A site made mostly of loops poses an awkward chemical problem. It offers few greasy side chains to bury, so a binder must make use of backbone groups and polar side chains that are already content in water. The site considered here lay on a bacterial ADP-ribosylglycohydrolase, and the binder was a nanobody. All structures were computed rather than measured, and each effect came from comparing one predicted interface with another.

Target sequence: MPDHHILQNSQFCPVCSEEIAFQARYPRYVCMDCASIATDINGRKLLFYNVDASGGFLAFYADTNEIYDSHQCFINGLECRADEAKFGGIVIQVN

Starting nanobody: QVQLQESGGGLVQPGGSLRLSCAASGSTISSYYVGWYRQPPGKQREWVATITTGGSTNYADSVKGRFAISRDNAKNTVYLQMNDLKPEDTAVYYCNALDKKANSWGQGTQVTVSS

Predicted complex (target, then binder):
Amino acid sequence: MPDHHILQNSQFCPVCSEEIAFQARYPRYVCMDCASIATDINGRKLLFYNVDASGGFLAFYADTNEIYDSHQCFINGLECRADEAKFGGIVIQVN
Amino acid sequence: QVQLQESGGGLVQPGGSLRLSCAASGSTISSYYVGWYRQPPGKQREWVATITTGGSTNYADSVKGRFAISRDNAKNTVYLQMNDLKPEDTAVYYCNALDKKANSWGQGTQVTVSS
Repeated sequence: MPDHHILQNSQFCPVCSEEIAFQARYPRYVCMDCASIATDINGRKLLFYNVDASGGFLAFYADTNEIYDSHQCFINGLECRADEAKFGGIVIQVN
Repeated sequence: QVQLQESGGGLVQPGGSLRLSCAASGSTISSYYVGWYRQPPGKQREWVATITTGGSTNYADSVKGRFAISRDNAKNTVYLQMNDLKPEDTAVYYCNALDKKANSWGQGTQVTVSS
């Protein structure tokens, strides 16, 4: 392959290997399907939101709506971190 | 909503083997990420293994090389083959089916590894 083609236009979900859009800022981000199944360490499903239109990070237990006061989550046994994304939304990356 | 029933637990000596089954009803098991978790006596539930909708598998470090998760779509069942069992594998084992909408658990099956 030519060496002058160093720019990427895709990458792969580190959980399921699905081809996803390249994001240099988030080299280990997970795809939407994998993000939708994130849990705490005990297997309890989590939901993540921005606090409001200006951003912020908020997480809840899906079954009880209790606040989950952590960025740590797990997908397919892999430890991940959920964060507010640079321009809004939530990004989850494998650690 | 999928319903899960574990079976295959029991008393086994160290070094022995067991195969756990997780039979699903009410929905197709291959539509879910299916996991095995275990709860040792007096401890919190911990992750053991997962099989994805695409069939990829992953394992906790403590069981790698000894346990194998598999899926039989025709029987709508997920298995956990446990080899070279150790006393520290003693726990209630739970099957879990997870997708975008739901997080379902079985009632658990007891595995006791004791001489």

Residues are numbered sequentially along each chain, not by an antibody scheme. The target presented a helical Ile37, a loop running from Thr39 to Lys45, and another carrying Asn76 and Gly77. The nanobody met these with its three binding loops (CDR1, CDR2 and CDR3) and with framework residues Tyr37, Arg45, Trp47 and Trp105. Each design made one replacement in the current lead, which at first was the starting nanobody.

The first design, T50S, changed a CDR2 threonine that rested against the target's Asn76. The variant, modelled in complex with the target, was seemingly no different as a binder, and the lead stayed. Serine formed a hydrogen bond to Asn76, which perhaps made up for the lost methyl group.

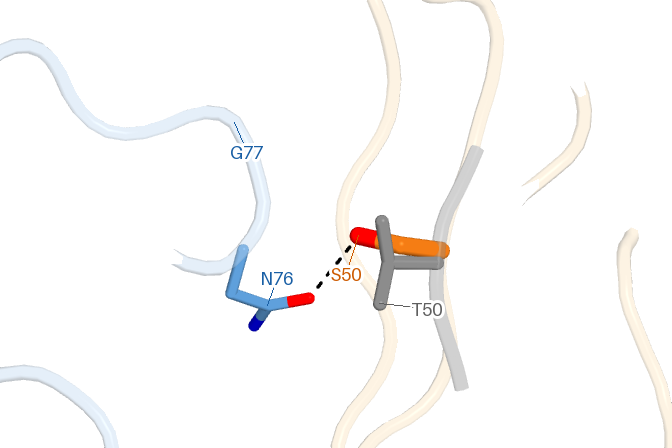
T50S beside the target's Asn76 and Gly77, with the old side chain in gray, the new one in orange and target residues in blue. Here and below, any dashes link polar atoms that lie close in one sampled model; the discussion ignores those that don't recur across predictions.

D99N altered a CDR3 aspartate whose backbone hydrogen-bonded to the target's Lys45. In the prediction, it appeared to compromise binding severely, and the model could no longer place the nanobody reliably. Asparagine keeps the backbone and nearly the same shape, so that bond does not explain the loss. The carboxylate may have helped hold CDR3 in position.

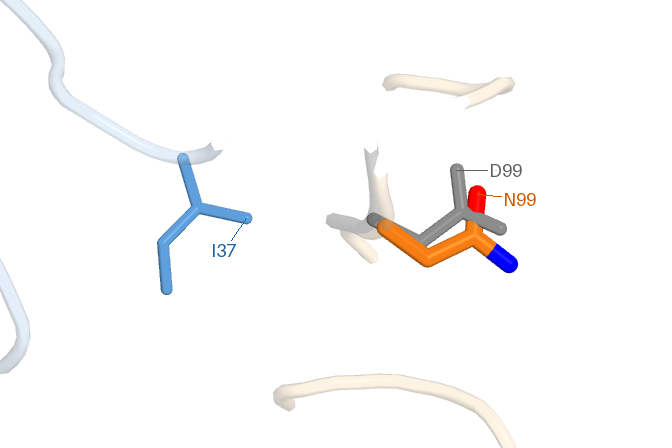
D99N laid onto the earlier design's pose, with the target's Ile37.

K101Y replaced a CDR3 lysine that had no lasting contact with the target. Under this replacement, the predicted affinity moved upward, and the design became the current lead. Tyrosine made no stable contact either, so the interface offered no direct explanation. An effect on the loop's shape or charge was possible.

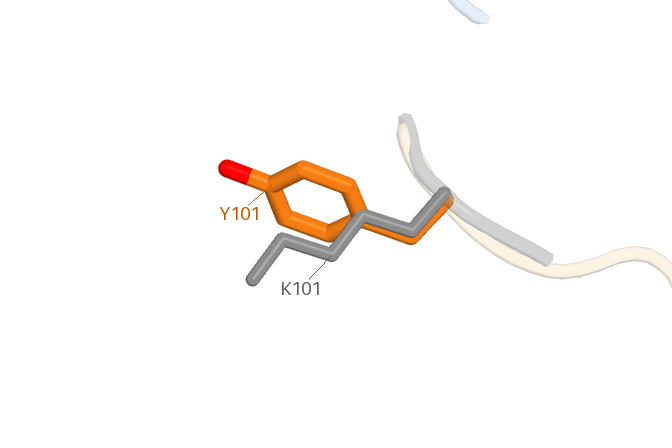
K101Y, with no target residue near enough to be drawn.

L98Y put an aromatic ring in place of the CDR3 leucine that lay against the target's Ile37 and Lys45. The expected effect on affinity was strongly detrimental, and no dependable complex emerged. Leucine suits the hydrocarbon of an isoleucine and of a lysine's stem, whereas a long, rigid phenol probably could not fit the same space.

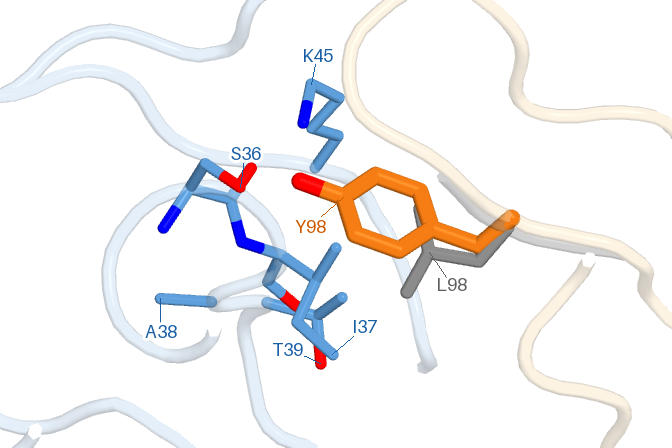
L98Y laid onto the earlier design's pose, near the target's Ser36, Ile37, Ala38, Thr39 and Lys45.

Y33F removed the hydroxyl from the CDR1 tyrosine that leaned on the target's Ile37. The modelled variant was seemingly a much weaker binder. Phenylalanine still touched Ile37, so the contacts did not account for the drop. Since only the hydroxyl differed, a polar group seemed to matter here.

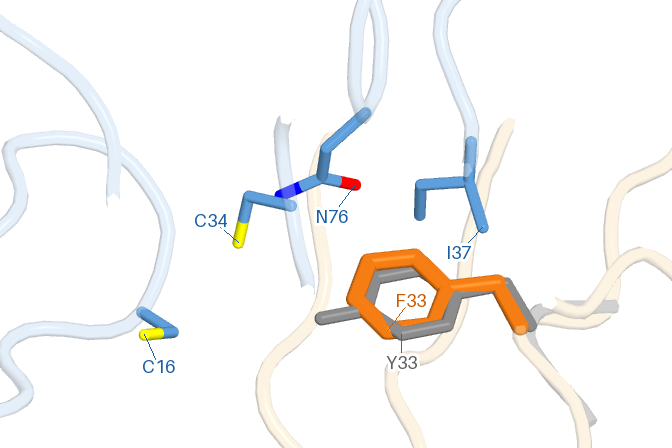
Y33F among the target's Cys16, Cys34, Ile37 and Asn76.

D99R reversed the charge of the CDR3 aspartate whose main chain bonded to the target's Lys45. By the calculation, it appeared to weaken binding greatly, leaving the nanobody without a well-defined position. A long cation may have been unwelcome near that lysine, though the result with neutral asparagine suggested that losing aspartate was costly in itself.

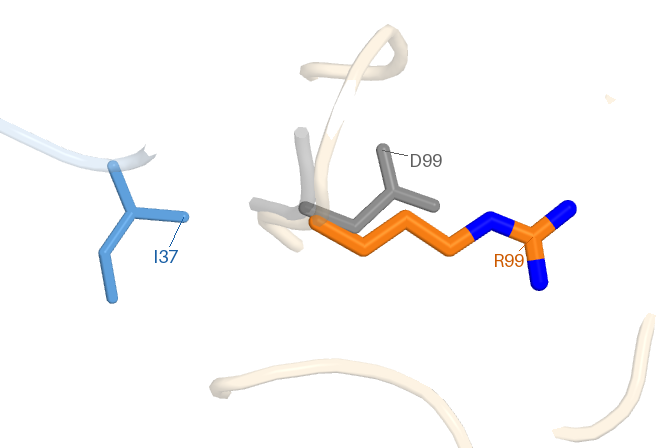
D99R laid onto the earlier design's pose, with the target's Ile37.

L98I exchanged the CDR3 leucine contacting the target's Ile37 and Lys45 for its isomer. The computed affinity rose, and the current lead now carried L98I+K101Y. Isoleucine kept the same partners. Because it branches closer to the backbone, it may have filled the space more snugly or steadied the chain without adding volume.

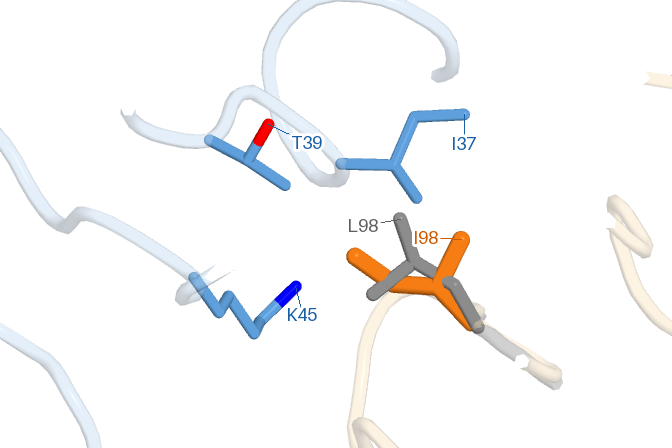
L98I with the target's Ile37, Thr39 and Lys45.

N58D changed a CDR2 asparagine that hydrogen-bonded to the backbone of the target's Asn76. The predicted effect on affinity was heavily detrimental, and the arrangement of the two proteins became uncertain. An amide can donate a hydrogen bond to a backbone carbonyl, but a carboxylate cannot. The replacement plausibly removed a donor and left a negative charge facing an oxygen.

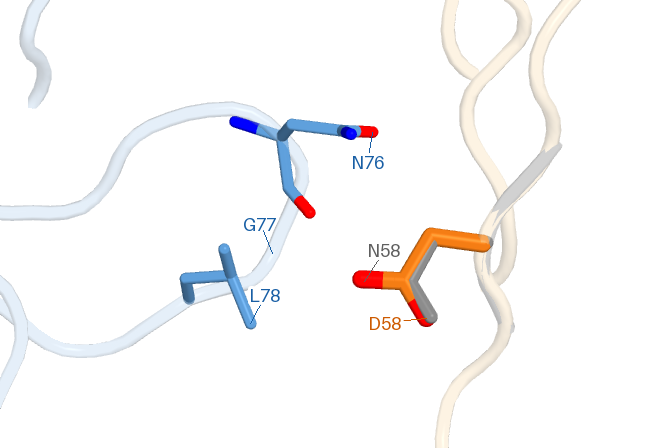
N58D laid onto the earlier design's pose, beside the target's Asn76, Gly77 and Leu78.

I98W placed the largest side chain where the lead's isoleucine met the target's Ile37 and Lys45. In the model, this variant was seemingly a far poorer binder, and it found no convincing way to dock. As with tyrosine, the likely trouble was a broad ring in a space suited to a compact aliphatic group.

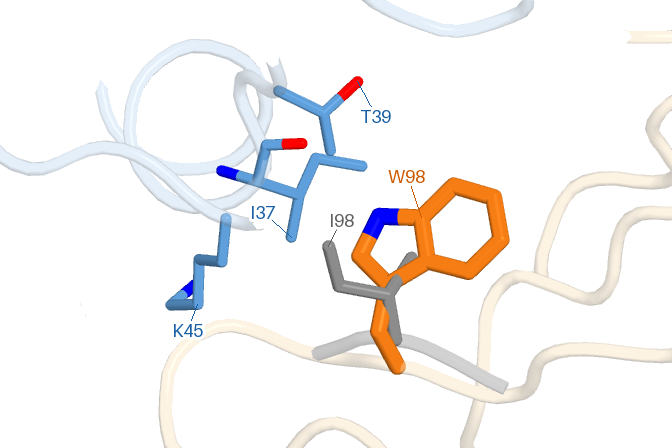
I98W laid onto the earlier design's pose, with the target's Ile37, Thr39 and Lys45.

N103P replaced a CDR3 asparagine that hydrogen-bonded to the backbone of the target's Gly43 and lay against Lys45. Computationally, it appeared to undermine binding badly, and the complex could not be modelled with confidence. Proline has no hydrogen bond donor and restricts the backbone, so it may have both removed the link to Gly43 and distorted the loop.

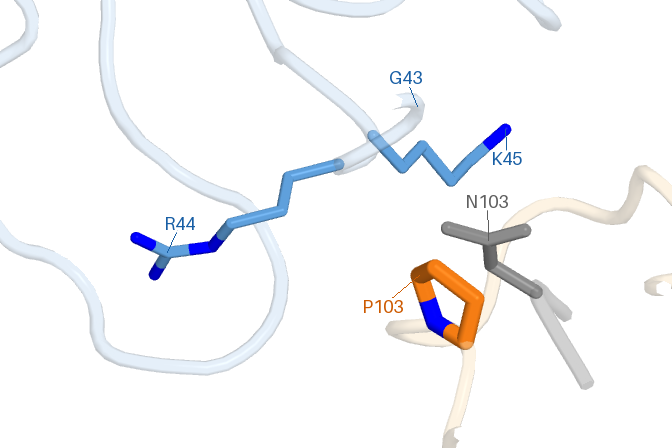
N103P laid onto the earlier design's pose, along the target's Gly43, Arg44 and Lys45.

D99N was then tried on the lead carrying L98I+K101Y, again at the aspartate whose backbone bonded to the target's Lys45. The predicted affinity fell steeply, and once more there was no trustworthy placement. The improved neighbours on either side had apparently not relieved the need for aspartate.

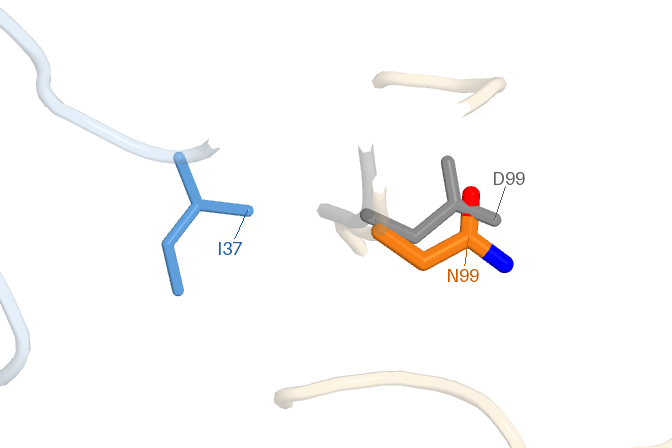
D99N in the L98I+K101Y background, laid onto the earlier design's pose, with the target's Ile37.

D99E kept the charge of that aspartate but moved it one methylene farther from the backbone that held the target's Lys45. The computed effect on affinity was sharply detrimental, with no settled binding geometry. Negative charge alone was therefore not enough. Together, the three substitutes suggested that the position needed a carboxylate at just the reach of aspartate.

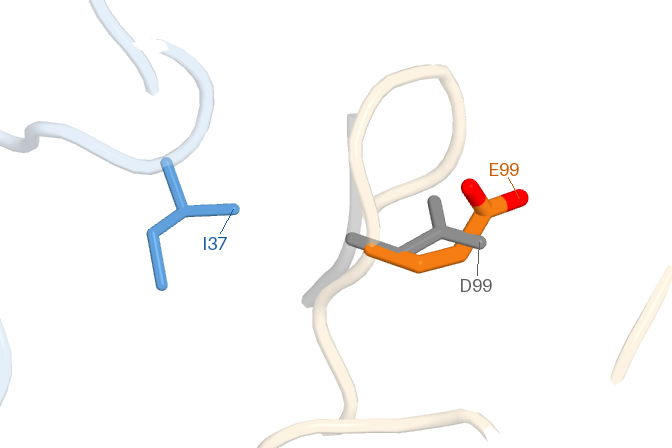
D99E laid onto the earlier design's pose, with the target's Ile37.

Y33S shrank the CDR1 tyrosine that lay on the target's Ile37 to a serine. The modelled variant was seemingly a stronger binder, and Y33S+L98I+K101Y became the current lead. Serine gave up Ile37 and hydrogen-bonded to the target's Asn76 instead. Read alongside phenylalanine, this suggested that the ring was dispensable and that a hydroxyl was useful, especially on a side chain short enough to pair with Asn76.

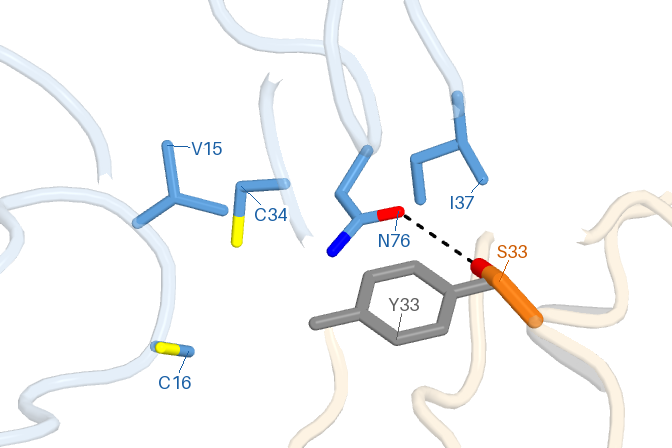
Y33S among the target's Val15, Cys16, Cys34, Ile37 and Asn76.

I98F swapped the CDR3 isoleucine touching the target's Ile37 and Lys45 for a plain benzene ring. In the prediction, it appeared to impair binding greatly, and no reliable complex was obtained. Phenylalanine is thoroughly hydrophobic, so the polar groups of tyrosine and tryptophan were unlikely to have been the main obstacle. Ring size and shape fitted all three results better.

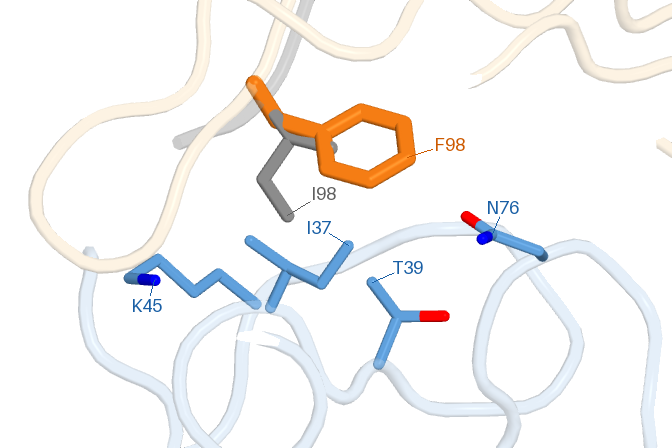
I98F laid onto the earlier design's pose, near the target's Ile37, Thr39, Lys45 and Asn76.

N103W introduced an indole at the CDR3 asparagine that bonded to the target's Gly43 backbone and touched Lys45. Under this replacement, the expected affinity moved downward. Tryptophan kept Lys45 and reached the target's Ala62 and Asp63, but the hydrogen bond to Gly43 was gone. The wider contact apparently did not repay the loss of that bond, which proline could not have made either.

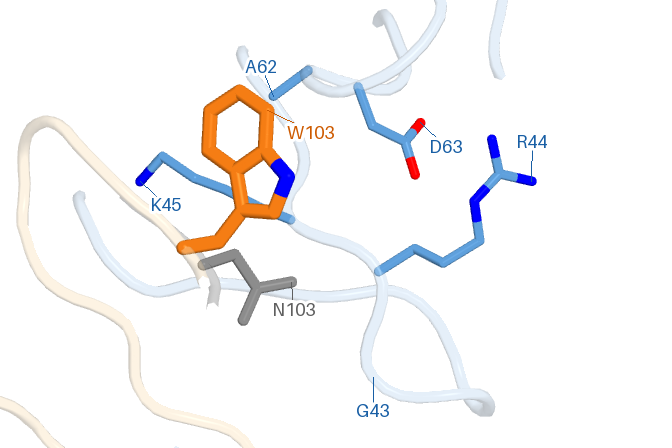
N103W with the target's Gly43, Arg44, Lys45, Ala62 and Asp63.

T52H enlarged a CDR2 threonine that only grazed the target's Asn76. No real effect on affinity was expected, and the lead was retained. Histidine settled against Asn76 more fully, which suggested that this edge of the interface had room to spare but offered little reward for filling it.

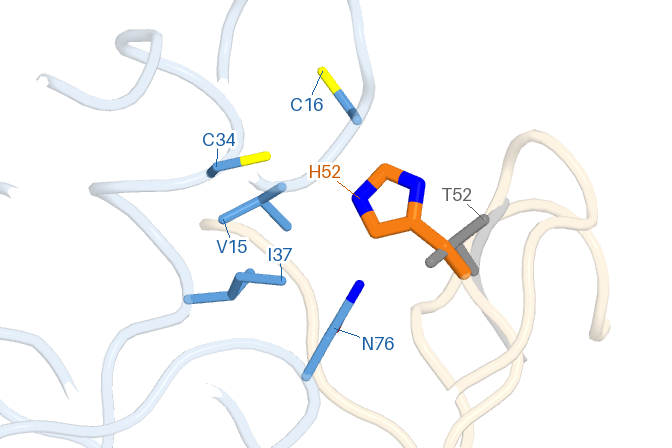
T52H near the target's Val15, Cys16, Cys34, Ile37 and Asn76.

N58W replaced the CDR2 asparagine that bonded to the backbone of the target's Asn76. The variant, as modelled, was seemingly a much weaker binder. The nanobody adopted a different pose, with tryptophan against the target's Ile41, Phe74 and Gly77. Both this result and the one with aspartate pointed to the small amide as an anchor for the original orientation.

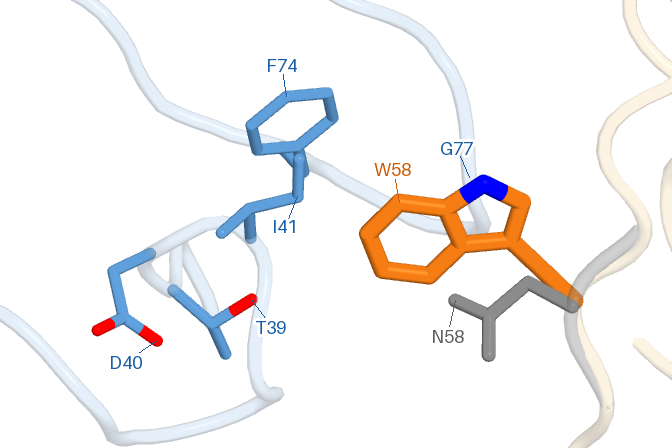
N58W, with the old binder laid onto the new pose, near the target's Thr39, Asp40, Ile41, Phe74 and Gly77.

T50I traded the hydroxyl of the CDR2 threonine beside the target's Asn76 for an ethyl group. By the calculation, it appeared to compromise binding markedly. Isoleucine still touched Asn76, but the nanobody's Trp47 lost the contact it had with that residue in the lead. A bulkier, wholly nonpolar group probably suited the amide poorly and disturbed the packing around it.

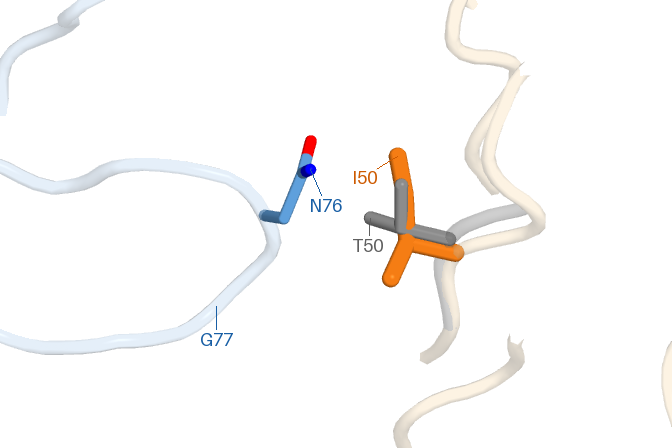
T50I beside the target's Asn76 and Gly77.

T50Y put a phenol at the same threonine, next to the target's Asn76. The predicted affinity declined, and the lead stood. Tyrosine remained in contact with Asn76, so the contacts alone did not explain the decline. Since serine had been tolerated and both larger residues had not, the position seemed to prefer a small side chain bearing a hydroxyl.

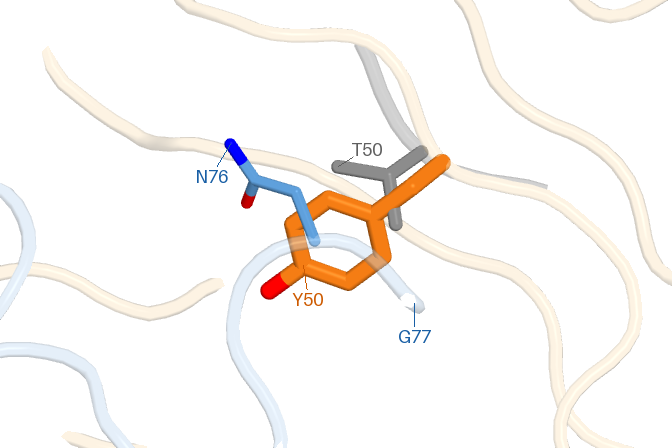
T50Y beside the target's Asn76 and Gly77.

The best design overall was Y33S+L98I+K101Y. It was predicted to bind far better than the starting nanobody, with a confidently modelled interface.

Final nanobody: QVQLQESGGGLVQPGGSLRLSCAASGSTISSYSVGWYRQPPGKQREWVATITTGGSTNYADSVKGRFAISRDNAKNTVYLQMNDLKPEDTAVYYCNAIDKYANSWGQGTQVTVSS

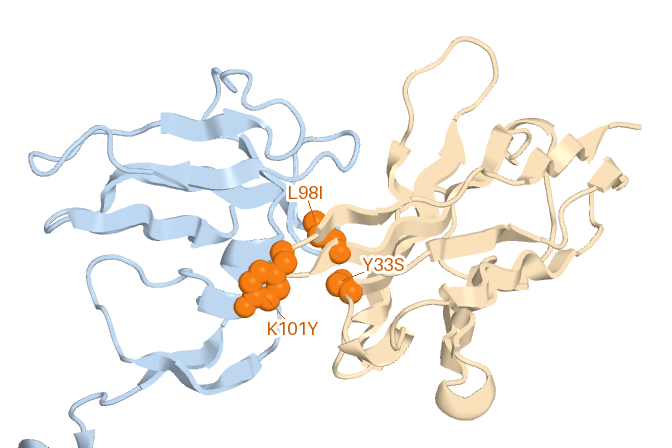
The whole final complex, with the target in pale blue, the nanobody in pale orange and the side chains of Y33S+L98I+K101Y as orange spheres.

The predictions favored a binder that gripped both target loops through well-placed hydrogen bonds. Around the target's Asn76, they favored small polar side chains on the nanobody: serine at 33, threonine or serine at 50, and asparagine at 58 to engage the backbone. Position 52 accepted threonine or histidine.

Along the target's other loop, the preferred CDR3 had a compact aliphatic residue at 98, best of all isoleucine, against Ile37 and Lys45. It kept aspartate at 99, whose backbone joined that of Lys100 in bonding to the target's Lys45, and asparagine at 103 for the backbone of Gly43. Tyrosine at 101 was favored without any steady contact. The framework completed the interface, though it was never varied: Tyr37, Arg45 and Trp105 met the target's Asn42 and Gly43, while Trp47 covered Asn76 and Gly77.

The models disfavored aromatic rings at 98, larger side chains at 50, phenylalanine at 33, and every replacement tried at 58, 99 and 103, however conservative. At this site, they rewarded close fit and matched hydrogen bonding more than added bulk.